# Reading a minibinder's interface with a WbuC cupin

The surface we are covering is made mostly of loops, which present a tyrosine patch, exposed backbone, acidic side chains and arginines. It belongs to a cupin fold metalloprotein of the WbuC family, from Alteromonadaceae.

Target: MDIKLFNNQMFAKLDESAKSSVRRRSNCNIHEDYQASVQRLFITLYPDSYVRPHKHVQYDKWEFFLMISGEIAFLLFDDSGVCTHRYHLSATGENKGLEIPSGVWHAAVPLEQPATFFEVKQGPYIAMDDKGFASWAPQEGDTSVPDFLARLKHIQPGESVGGL

Starting minibinder: DFFGRIKEVRPMMSPKQRRQLLSLLNVIQQGLNILARKGKDNTDILLDIQDHRQNVIELMEEVLREKGLIQ

Modelled complex:
Amino acid sequence: MDIKLFNNQMFAKLDESAKSSVRRRSNCNIHEDYQASVQRLFITLYPDSYVRPHKHVQYDKWEFFLMISGEIAFLLFDDSGVCTHRYHLSATGENKGLEIPSGVWHAAVPLEQPATFFEVKQGPYIAMDDKGFASWAPQEGDTSVPDFLARLKHIQPGESVGGL
Amino acid sequence: DFFGRIKEVRPMMSPKQRRQLLSLLNVIQQGLNILARKGKDNTDILLDIQDHRQNVIELMEEVLREKGLIQ
């Protein structure tokens, strides 16, 4: 019997991996492999981890998010980089998670503490190319990233990332 | 080297572990194909590839621990 327990040791190992990584985040994949029709993973992000705003261009590639710990601003954008929605997600607050359809520009921004969430998405996994990353957002590693990330942390619906 | 190490460890893998390995190598190849097509800096894609490579290393370490060849 292949029971998978999501225990404190697993989350502690995930936190150590995220803390020590160059990207300041790490995944724990629960799905057996990337061909699985349902991808399931835990992600821990530190507040300085930059996940570039992106969308899933494949038809019917929904994405489900549920908070385990910490808090994030979950941001949606139009094609030009105007914030259209801001959701404050936390395991203990009013909004604990959400699900987005394919083709929606989004970013998850940790607030003050490391955040961990559970993600479910339609498989199989397809490596993302430049068309899936927002052209108005700097690429990971760019020197402008810290200022851009600080902007995302506070951006409100109606504001543009370009309005710095 | 990375692929040389895979050749050494793969015979010790269960069928499940071999499917996991193939899956990881496939997404690495997808990322490399994107980089080759774009021909420019794509740090996001490169970092994704490095994470997948690390996952291959961790899979091999799991196999070696199961066989008692490492701690």
């Amino acid at each position: 019997m292949d029971i998978k327990l999501f225990n404190n040791q697993m989350f502690a190992k995930l936190d150590e991996s995220a803390k020590s990584s160059v990207r300041r985040r790490s995944n724990c994949n629960i799905h057996e492999d990337y061909q699985a029709s349902v991808q399931r993973l835990f992600i821990t992000l530190y507040p300085d981890s930059y996940v570039r705003p992106h969308k899933h261009v494949q038809y019917d590639k929904w994405e489900f998010f549920l908070m385990i710990s910490g808090e994030i601003a979950f941001l949606l954008f139009d094609d030009s980089g105007v914030c259209t929605h801001r959701y404050h997600l936390s395991a203990t607050g009013e909004n604990k998670g959400l699900e987005i359809p394919s083709g929606v520009w989004h970013a998850a921004v940790p607030l003050e503490q490391p955040a961990t969430f559970f993600e479910v998405k339609q498989g199989p996994y397809i490596a993302m190319d430049d068309k899936g990353f927002a052209s108005w957002a700097p690429q990971e590693g760019d020197t402008s990233v810290p200022d851009f990330l600080a902007r995302l942390k506070h951006i409100q619906p109606g504001e543009s990332v370009g309005g710095l | 080297d990375f692929f040389g190490r895979i050749k050494e460890v793969r015979p010790m893998m269960s069928p499940k572990q071999r499917r996991q390995l193939l899956s990881l190598l496939n997404v690495i190849q997808q990322g490399l194909n994107i980089l080759a097509r774009k021909g420019k800096d794509n740090t996001d894609i490169l970092l994704d590839i490095q994470d997948h490579r690390q996952n291959v290393i961790e899979l091999m370490e799991e196999v070696l621990r199961e066989k008692g060849l490492i701690q």

The binder's second and third helices meet over target Tyr34 and Tyr125, and the third also faces target Arg23 and Arg52. All structures and binding effects here are computed, not measured. Each candidate mutates the template, our best design so far, and is compared with it.

## The tyrosine patch and its borders

Binder Arg37, in the second helix, forms a salt bridge with target Asp129, while His52, in the third, packs and hydrogen-bonds with both target tyrosines. Is binding preserved, improved or reduced after Arg37 to Glu and His52 to Asp?

Reduced, by prediction. Glu37 finds no steady partner, and Asp52 keeps only a hydrogen bond to target Tyr34. Losing either the charge pair or the ring could explain it.

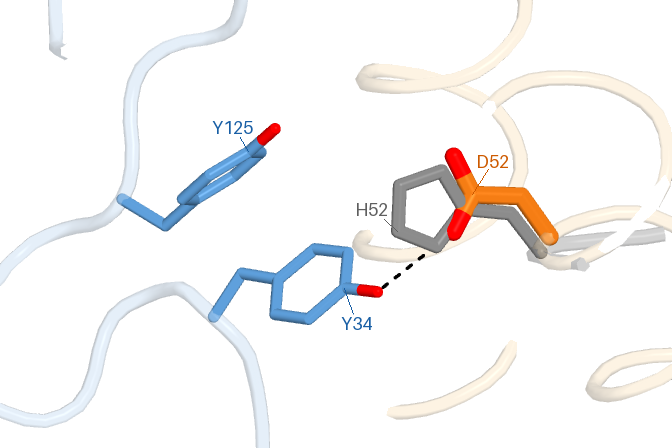
Binder His52 to Asp beside target Tyr34 and Tyr125, with the old side chain gray, the new orange and target residues blue. Only one of the repeated predictions is pictured each time, with dashes for its possible hydrogen bonds; the text counts only contacts that most of the models share.

Binder Gly31, in the second helix, only grazes target Ala127. What does Gly31 to His do when paired with His52 to Phe at the tyrosines?

It enhances predicted binding, and both mutations enter the template. His31 lies against target Tyr125 and Ala127, hydrogen-bonding to the tyrosine. Phe52 covers both tyrosines without hydrogen bonds, so ring packing may suffice there, though we cannot divide the credit.

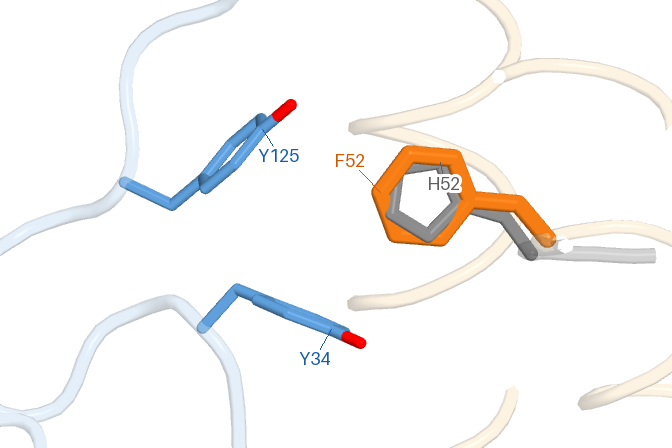
Binder His52 to Phe beside target Tyr34 and Tyr125.

In the loop between these helices, the backbone of binder Asp41 hydrogen-bonds to target Gln139; in the third helix, Asn55 hardly reaches target Tyr34. What happens to affinity with Asp41 to Lys and Asn55 to Glu?

Predicted affinity rises, and we carry both forward. Lys41 only brushes target Gln139, but Glu55 packs and hydrogen-bonds with target Tyr34, and binder Asp44 settles against target Arg52. Glutamate's reach may help, as may lysine's charge near an acidic surface.

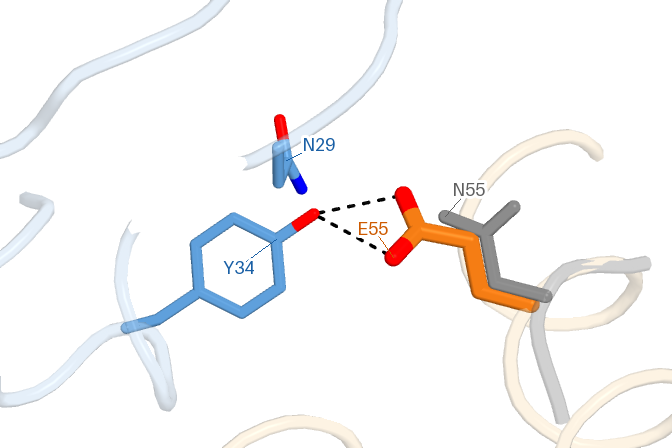
Binder Asn55 to Glu near target Asn29 and Tyr34.

Binder Val27, in the second helix, rests on both tyrosines, and loop residue Asn42 hydrogen-bonds to target Asp130. Would you call Val27 to Phe with Asn42 to Gln a gain, a loss or neutral?

A large predicted loss. Gln42 gives up that bond. Phe27 still meets the tyrosines, but binder Ser23, Gln30 and His31 lose hydrogen bonds to the target, suggesting that the bulky ring displaces the helix.

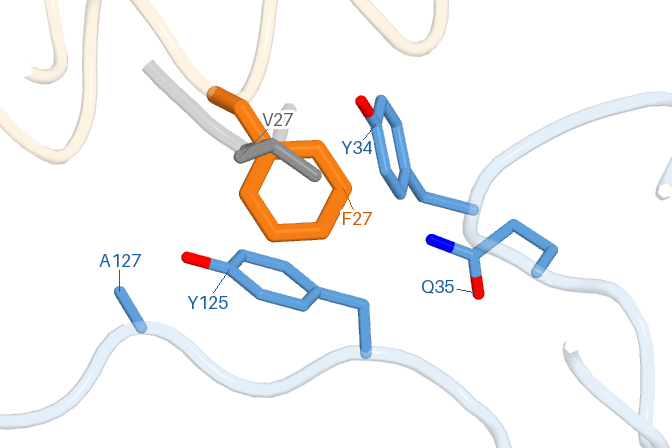
Binder Val27 to Phe among target Tyr34, Gln35, Tyr125 and Ala127.

A turn along, binder Gln30 sits against target Ala127 and hydrogen-bonds to its backbone. Is binding preserved, improved or reduced with Gln30 to His, plus Asn42 to Ser beside target Asp130?

Predicted binding is reduced. His30 keeps the packing, but neither new residue keeps its predecessor's hydrogen bond, and binder Ile34 loses its packing too. Those bonds probably need a particular reach and geometry.

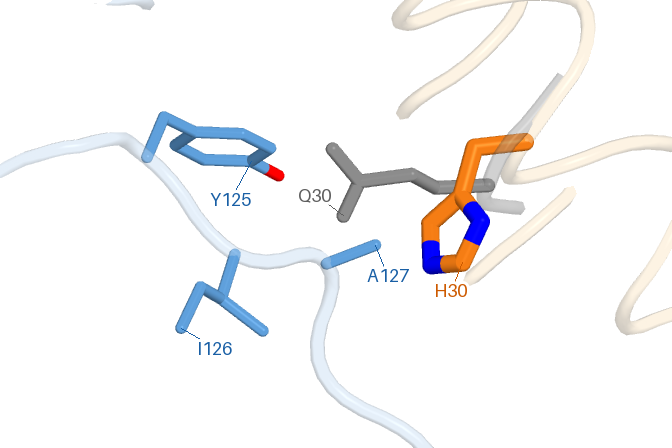
Binder Gln30 to His beside target Tyr125, Ile126 and Ala127.

In this template, binder Arg37 only skims target Asp129, while Glu55 bonds to target Tyr34. What do Arg37 to Trp and Glu55 to Met do to binding?

They sharply impair it in the prediction. Trp37 makes no lasting contact, and Met55 scarcely meets the tyrosine. Hydrophobic bulk seems a poor replacement for glutamate's hydrogen-bond acceptor, although the tryptophan may share the blame.

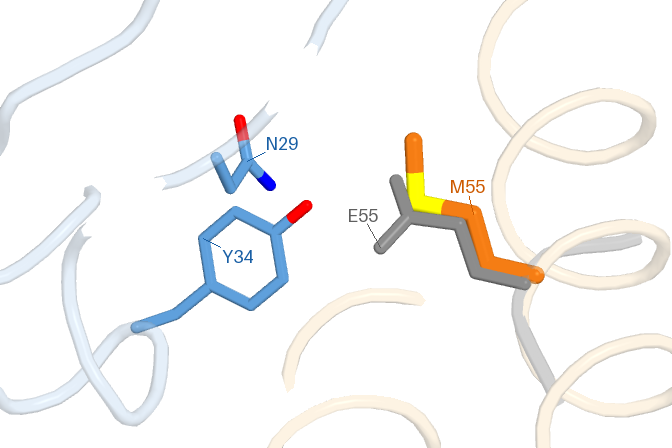
Binder Glu55 to Met near target Asn29 and Tyr34.

Early in the second helix, binder Lys16 leans on target Glu32, and Ser23 touches target Asp33 while hydrogen-bonding to the backbone of target Tyr34. Where does affinity go with Lys16 to Ile and Ser23 to Arg?

Computed affinity falls. Ile16 retains its contact, while the new arginine lies along target Asp33 and Gln35 without the backbone bond. A small hydroxyl probably suits this close approach better.

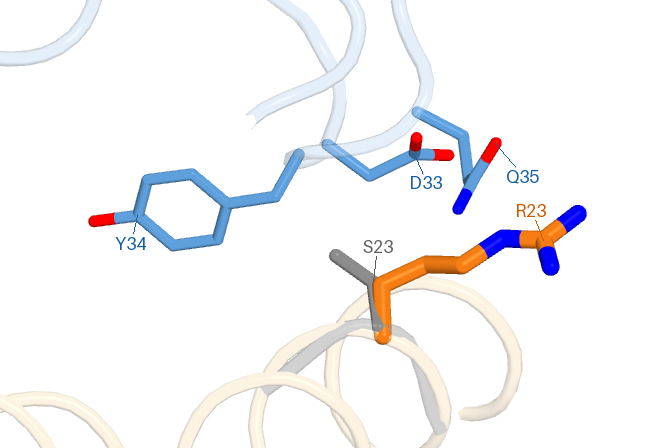
Binder Ser23 to Arg beside target Asp33, Tyr34 and Gln35.

Return to binder Val27, on both tyrosines, and Arg37, at the fringe of target Asp129. Is Val27 to Thr with Arg37 to Glu a gain, a loss or neutral?

A predicted loss. Thr27 packs against target Tyr125 alone, and Glu37 has no stable contact. Threonine resembles valine in size, so its polarity may be the trouble; adding an acid near target Asp129 could also hurt.

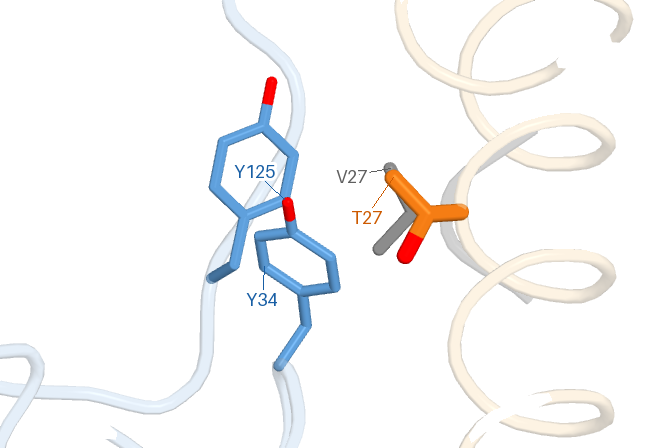
Binder Val27 to Thr beside target Tyr34 and Tyr125.

## The charged loops

Binder Lys38, late in the second helix, rests against target Asp130, and Ile45, in the third, lightly touches target Met128 and Phe133. Do Lys38 to Ser and Ile45 to Arg preserve, improve or reduce binding?

They improve predicted binding and join the template. Arg45 forms a salt bridge with target Asp130 and hydrogen-bonds to the backbone of target Met128, while Ser38 hydrogen-bonds to the same aspartate. These polar partners appear to outweigh some packing lost at binder His31 and Ile34.

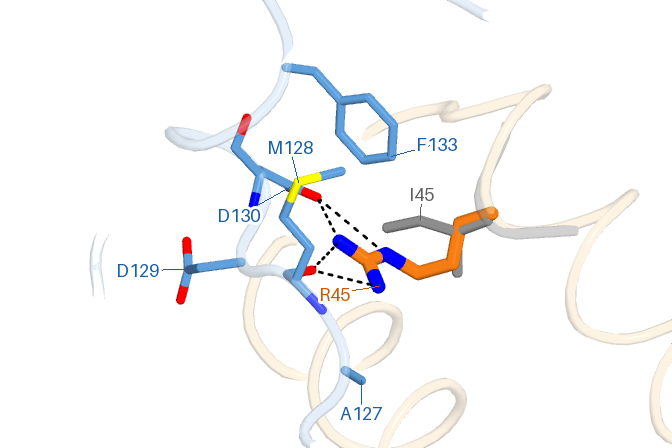
Binder Ile45 to Arg near target Met128, Asp129, Asp130 and Phe133.

Binder His31 bonds to target Tyr125 and touches target Ala127; Leu47, in the third helix, lies against target Arg23 and Glu140. How do His31 to Ser and Leu47 to Tyr affect binding?

They impair modelled binding. Tyr47 keeps leucine's partners, but Ser31 loses the tyrosine bond, probably because it is too short. Binder Ser38 also loses its bond to target Asp130.

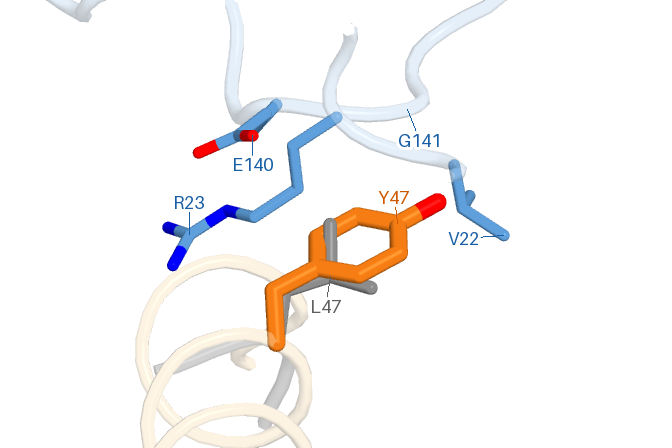
Binder Leu47 to Tyr among target Val22, Arg23, Glu140 and Gly141.

Further along, binder Asp51 forms a salt bridge with target Arg23, and Glu55 engages target Tyr34. What becomes of affinity with Asp51 to Ala and Glu55 to Pro?

Predicted affinity falls steeply. Both interactions disappear, and binder Lys16 and Gln20 lose contacts with target Glu32. Alanine cannot pair with a charge, and proline may also distort the helix.

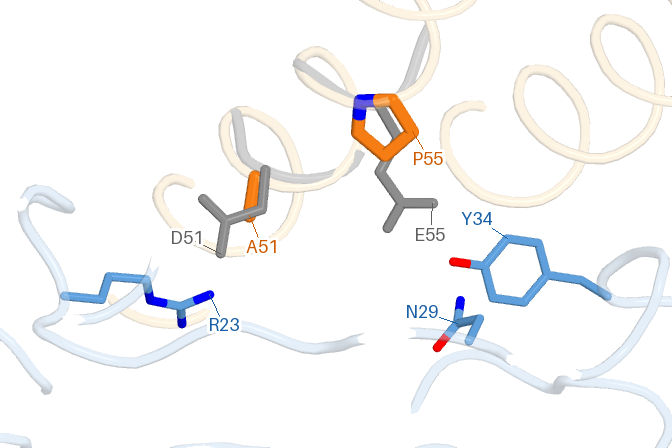
Binder Glu55 to Pro and Asp51 to Ala with target Arg23, Asn29 and Tyr34.

## The acidic rim beside the tyrosines

Binder Gln20, in the second helix, hydrogen-bonds to the backbone of target Glu32, and Ser38 bonds to target Asp130. Should we label Gln20 to Tyr with Ser38 to Lys a gain, a loss or neutral?

About neutral in the prediction, so the template stays. Tyr20 hydrogen-bonds to target Asn29 and spreads over target Glu32, Asp33 and Tyr34; Lys38 forms a salt bridge with target Asp129. The new contacts may simply repay those surrendered.

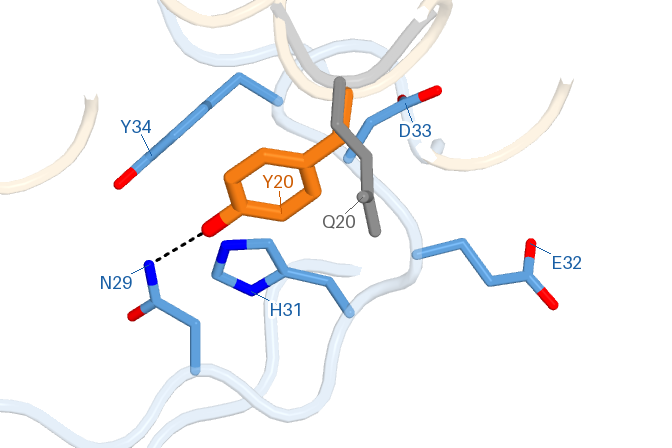
Binder Gln20 to Tyr near target Asn29, Glu32, Asp33 and Tyr34.

Take binder Gln20 again, with its backbone bond, and Phe52, on both tyrosines. Is binding preserved, improved or reduced following Gln20 to Asp and Phe52 to Tyr?

Reduced, as computed. Tyr52 adds a hydrogen bond to target Tyr125, but Asp20 loses the backbone bond and brings negative charge close to target Asp33. That repulsion could mask any benefit from the hydroxyl.

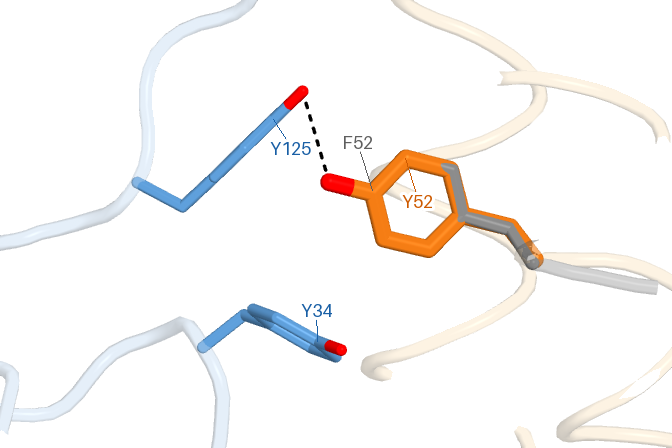
Binder Phe52 to Tyr beside target Tyr34 and Tyr125.

## Around the target's arginines

Binder Asp44, early in the third helix, forms a salt bridge with target Arg52 and hydrogen-bonds to the backbone of target Glu140; Glu55 holds target Tyr34. What do Asp44 to Glu and Glu55 to Asp do?

They impair predicted binding, though both charges are conserved. Glu44 keeps the same contacts, whereas Asp55 hardly reaches the tyrosine, making the shortening the likelier cause.

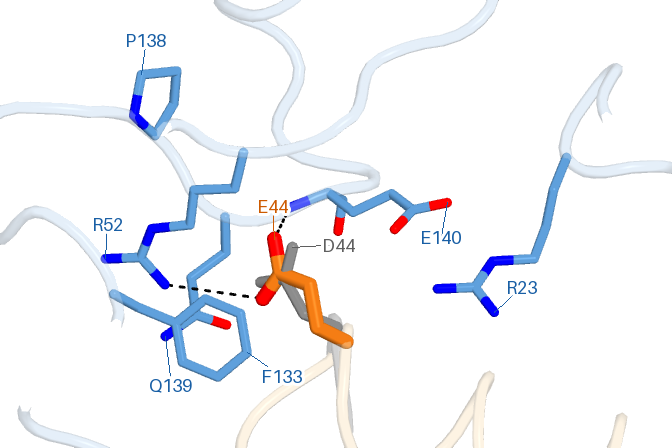
Binder Asp44 to Glu among target Arg52, Phe133, Gln139 and Glu140.

Binder His31 hydrogen-bonds to target Tyr125, and Asp51 pairs with target Arg23. What happens to affinity with His31 to Met and Asp51 to Asn?

Expected affinity falls. Met31 packs against target Tyr125 and Ala127 without the hydrogen bond, and uncharged Asn51 forfeits the salt bridge. Extra packing apparently cannot cover both losses.

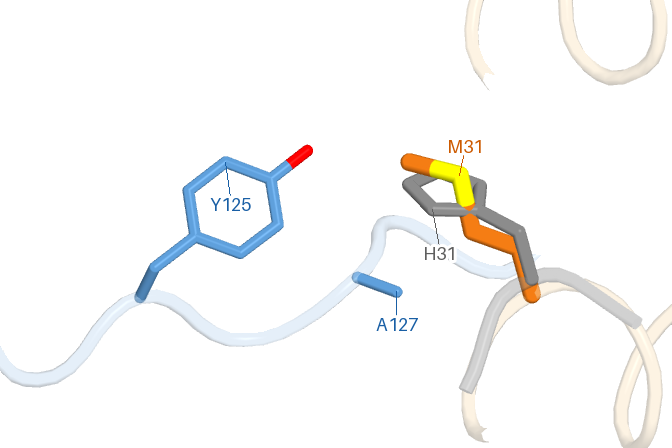
Binder His31 to Met beside target Tyr125 and Ala127.

Binder Gln30 bonds to the backbone of target Ala127, and Leu47 contacts target Arg23 and Glu140. Is Gln30 to Ile with Leu47 to Tyr a gain, a loss or neutral?

A computed loss. Tyr47 additionally reaches target Val22, but the side chain of Ile30 cannot hydrogen-bond, and binder Ile34 and Ser38 lose contacts. Glutamine may help anchor that stretch of helix.

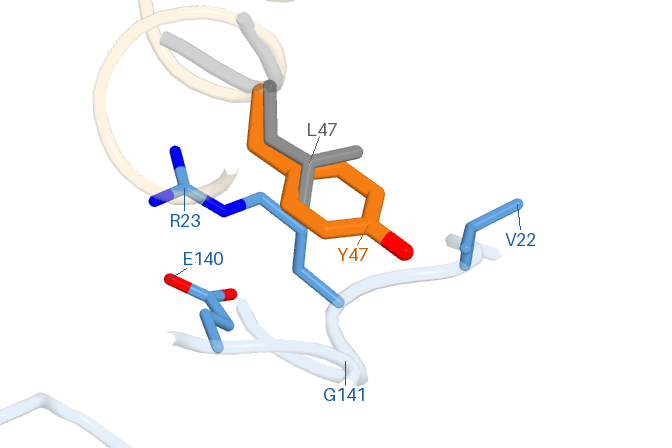
Binder Leu47 to Tyr near target Val22, Arg23 and Glu140.

## The whole interface

The best design carries Gly31 to His, Lys38 to Ser, Asp41 to Lys, Ile45 to Arg, His52 to Phe and Asn55 to Glu. It is predicted to bind far better than the start, with a confidently modelled interface.

Its sequence: DFFGRIKEVRPMMSPKQRRQLLSLLNVIQQHLNILARSGKKNTDRLLDIQDFRQEVIELMEEVLREKGLIQ

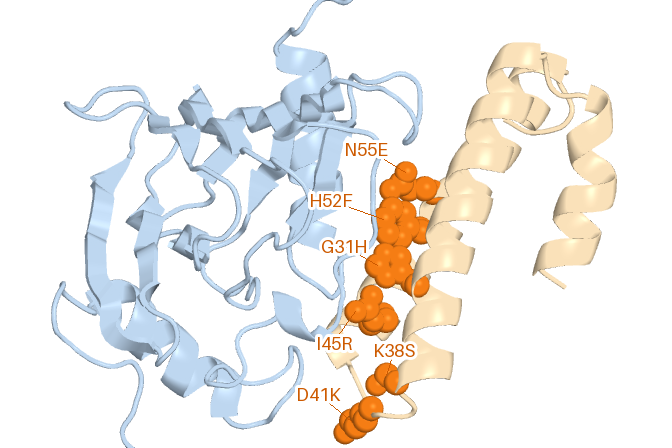
The final complex, with the target pale blue, the binder pale orange and side chains that differ from the start as orange spheres.

So what does this target want? Mutations come in pairs here, so preferences at single positions remain inferences. At target Tyr34 and Tyr125, the predictions favor a binder with compact, nonpolar Val27, aromatic Phe52, and hydrogen-bond partners of sufficient reach in His31 and Glu55. Along the target's exposed backbone, they favor donors such as binder Gln20, Ser23 and Gln30, though tyrosine appears tolerated at position 20.

Around the charged loops, they favor binder Arg45, Ser38 and Asn42 facing target Asp130, an acid at binder position 44 facing target Arg52, and binder Asp51 alongside the untested Asp48 facing target Arg23. They argue against acids at binder positions 20 and 37, bulk at 23 and 27, a shorter side chain or proline at 55, and trading a well-placed hydrogen bond at 30, 31 or 55 for a hydrophobic side chain.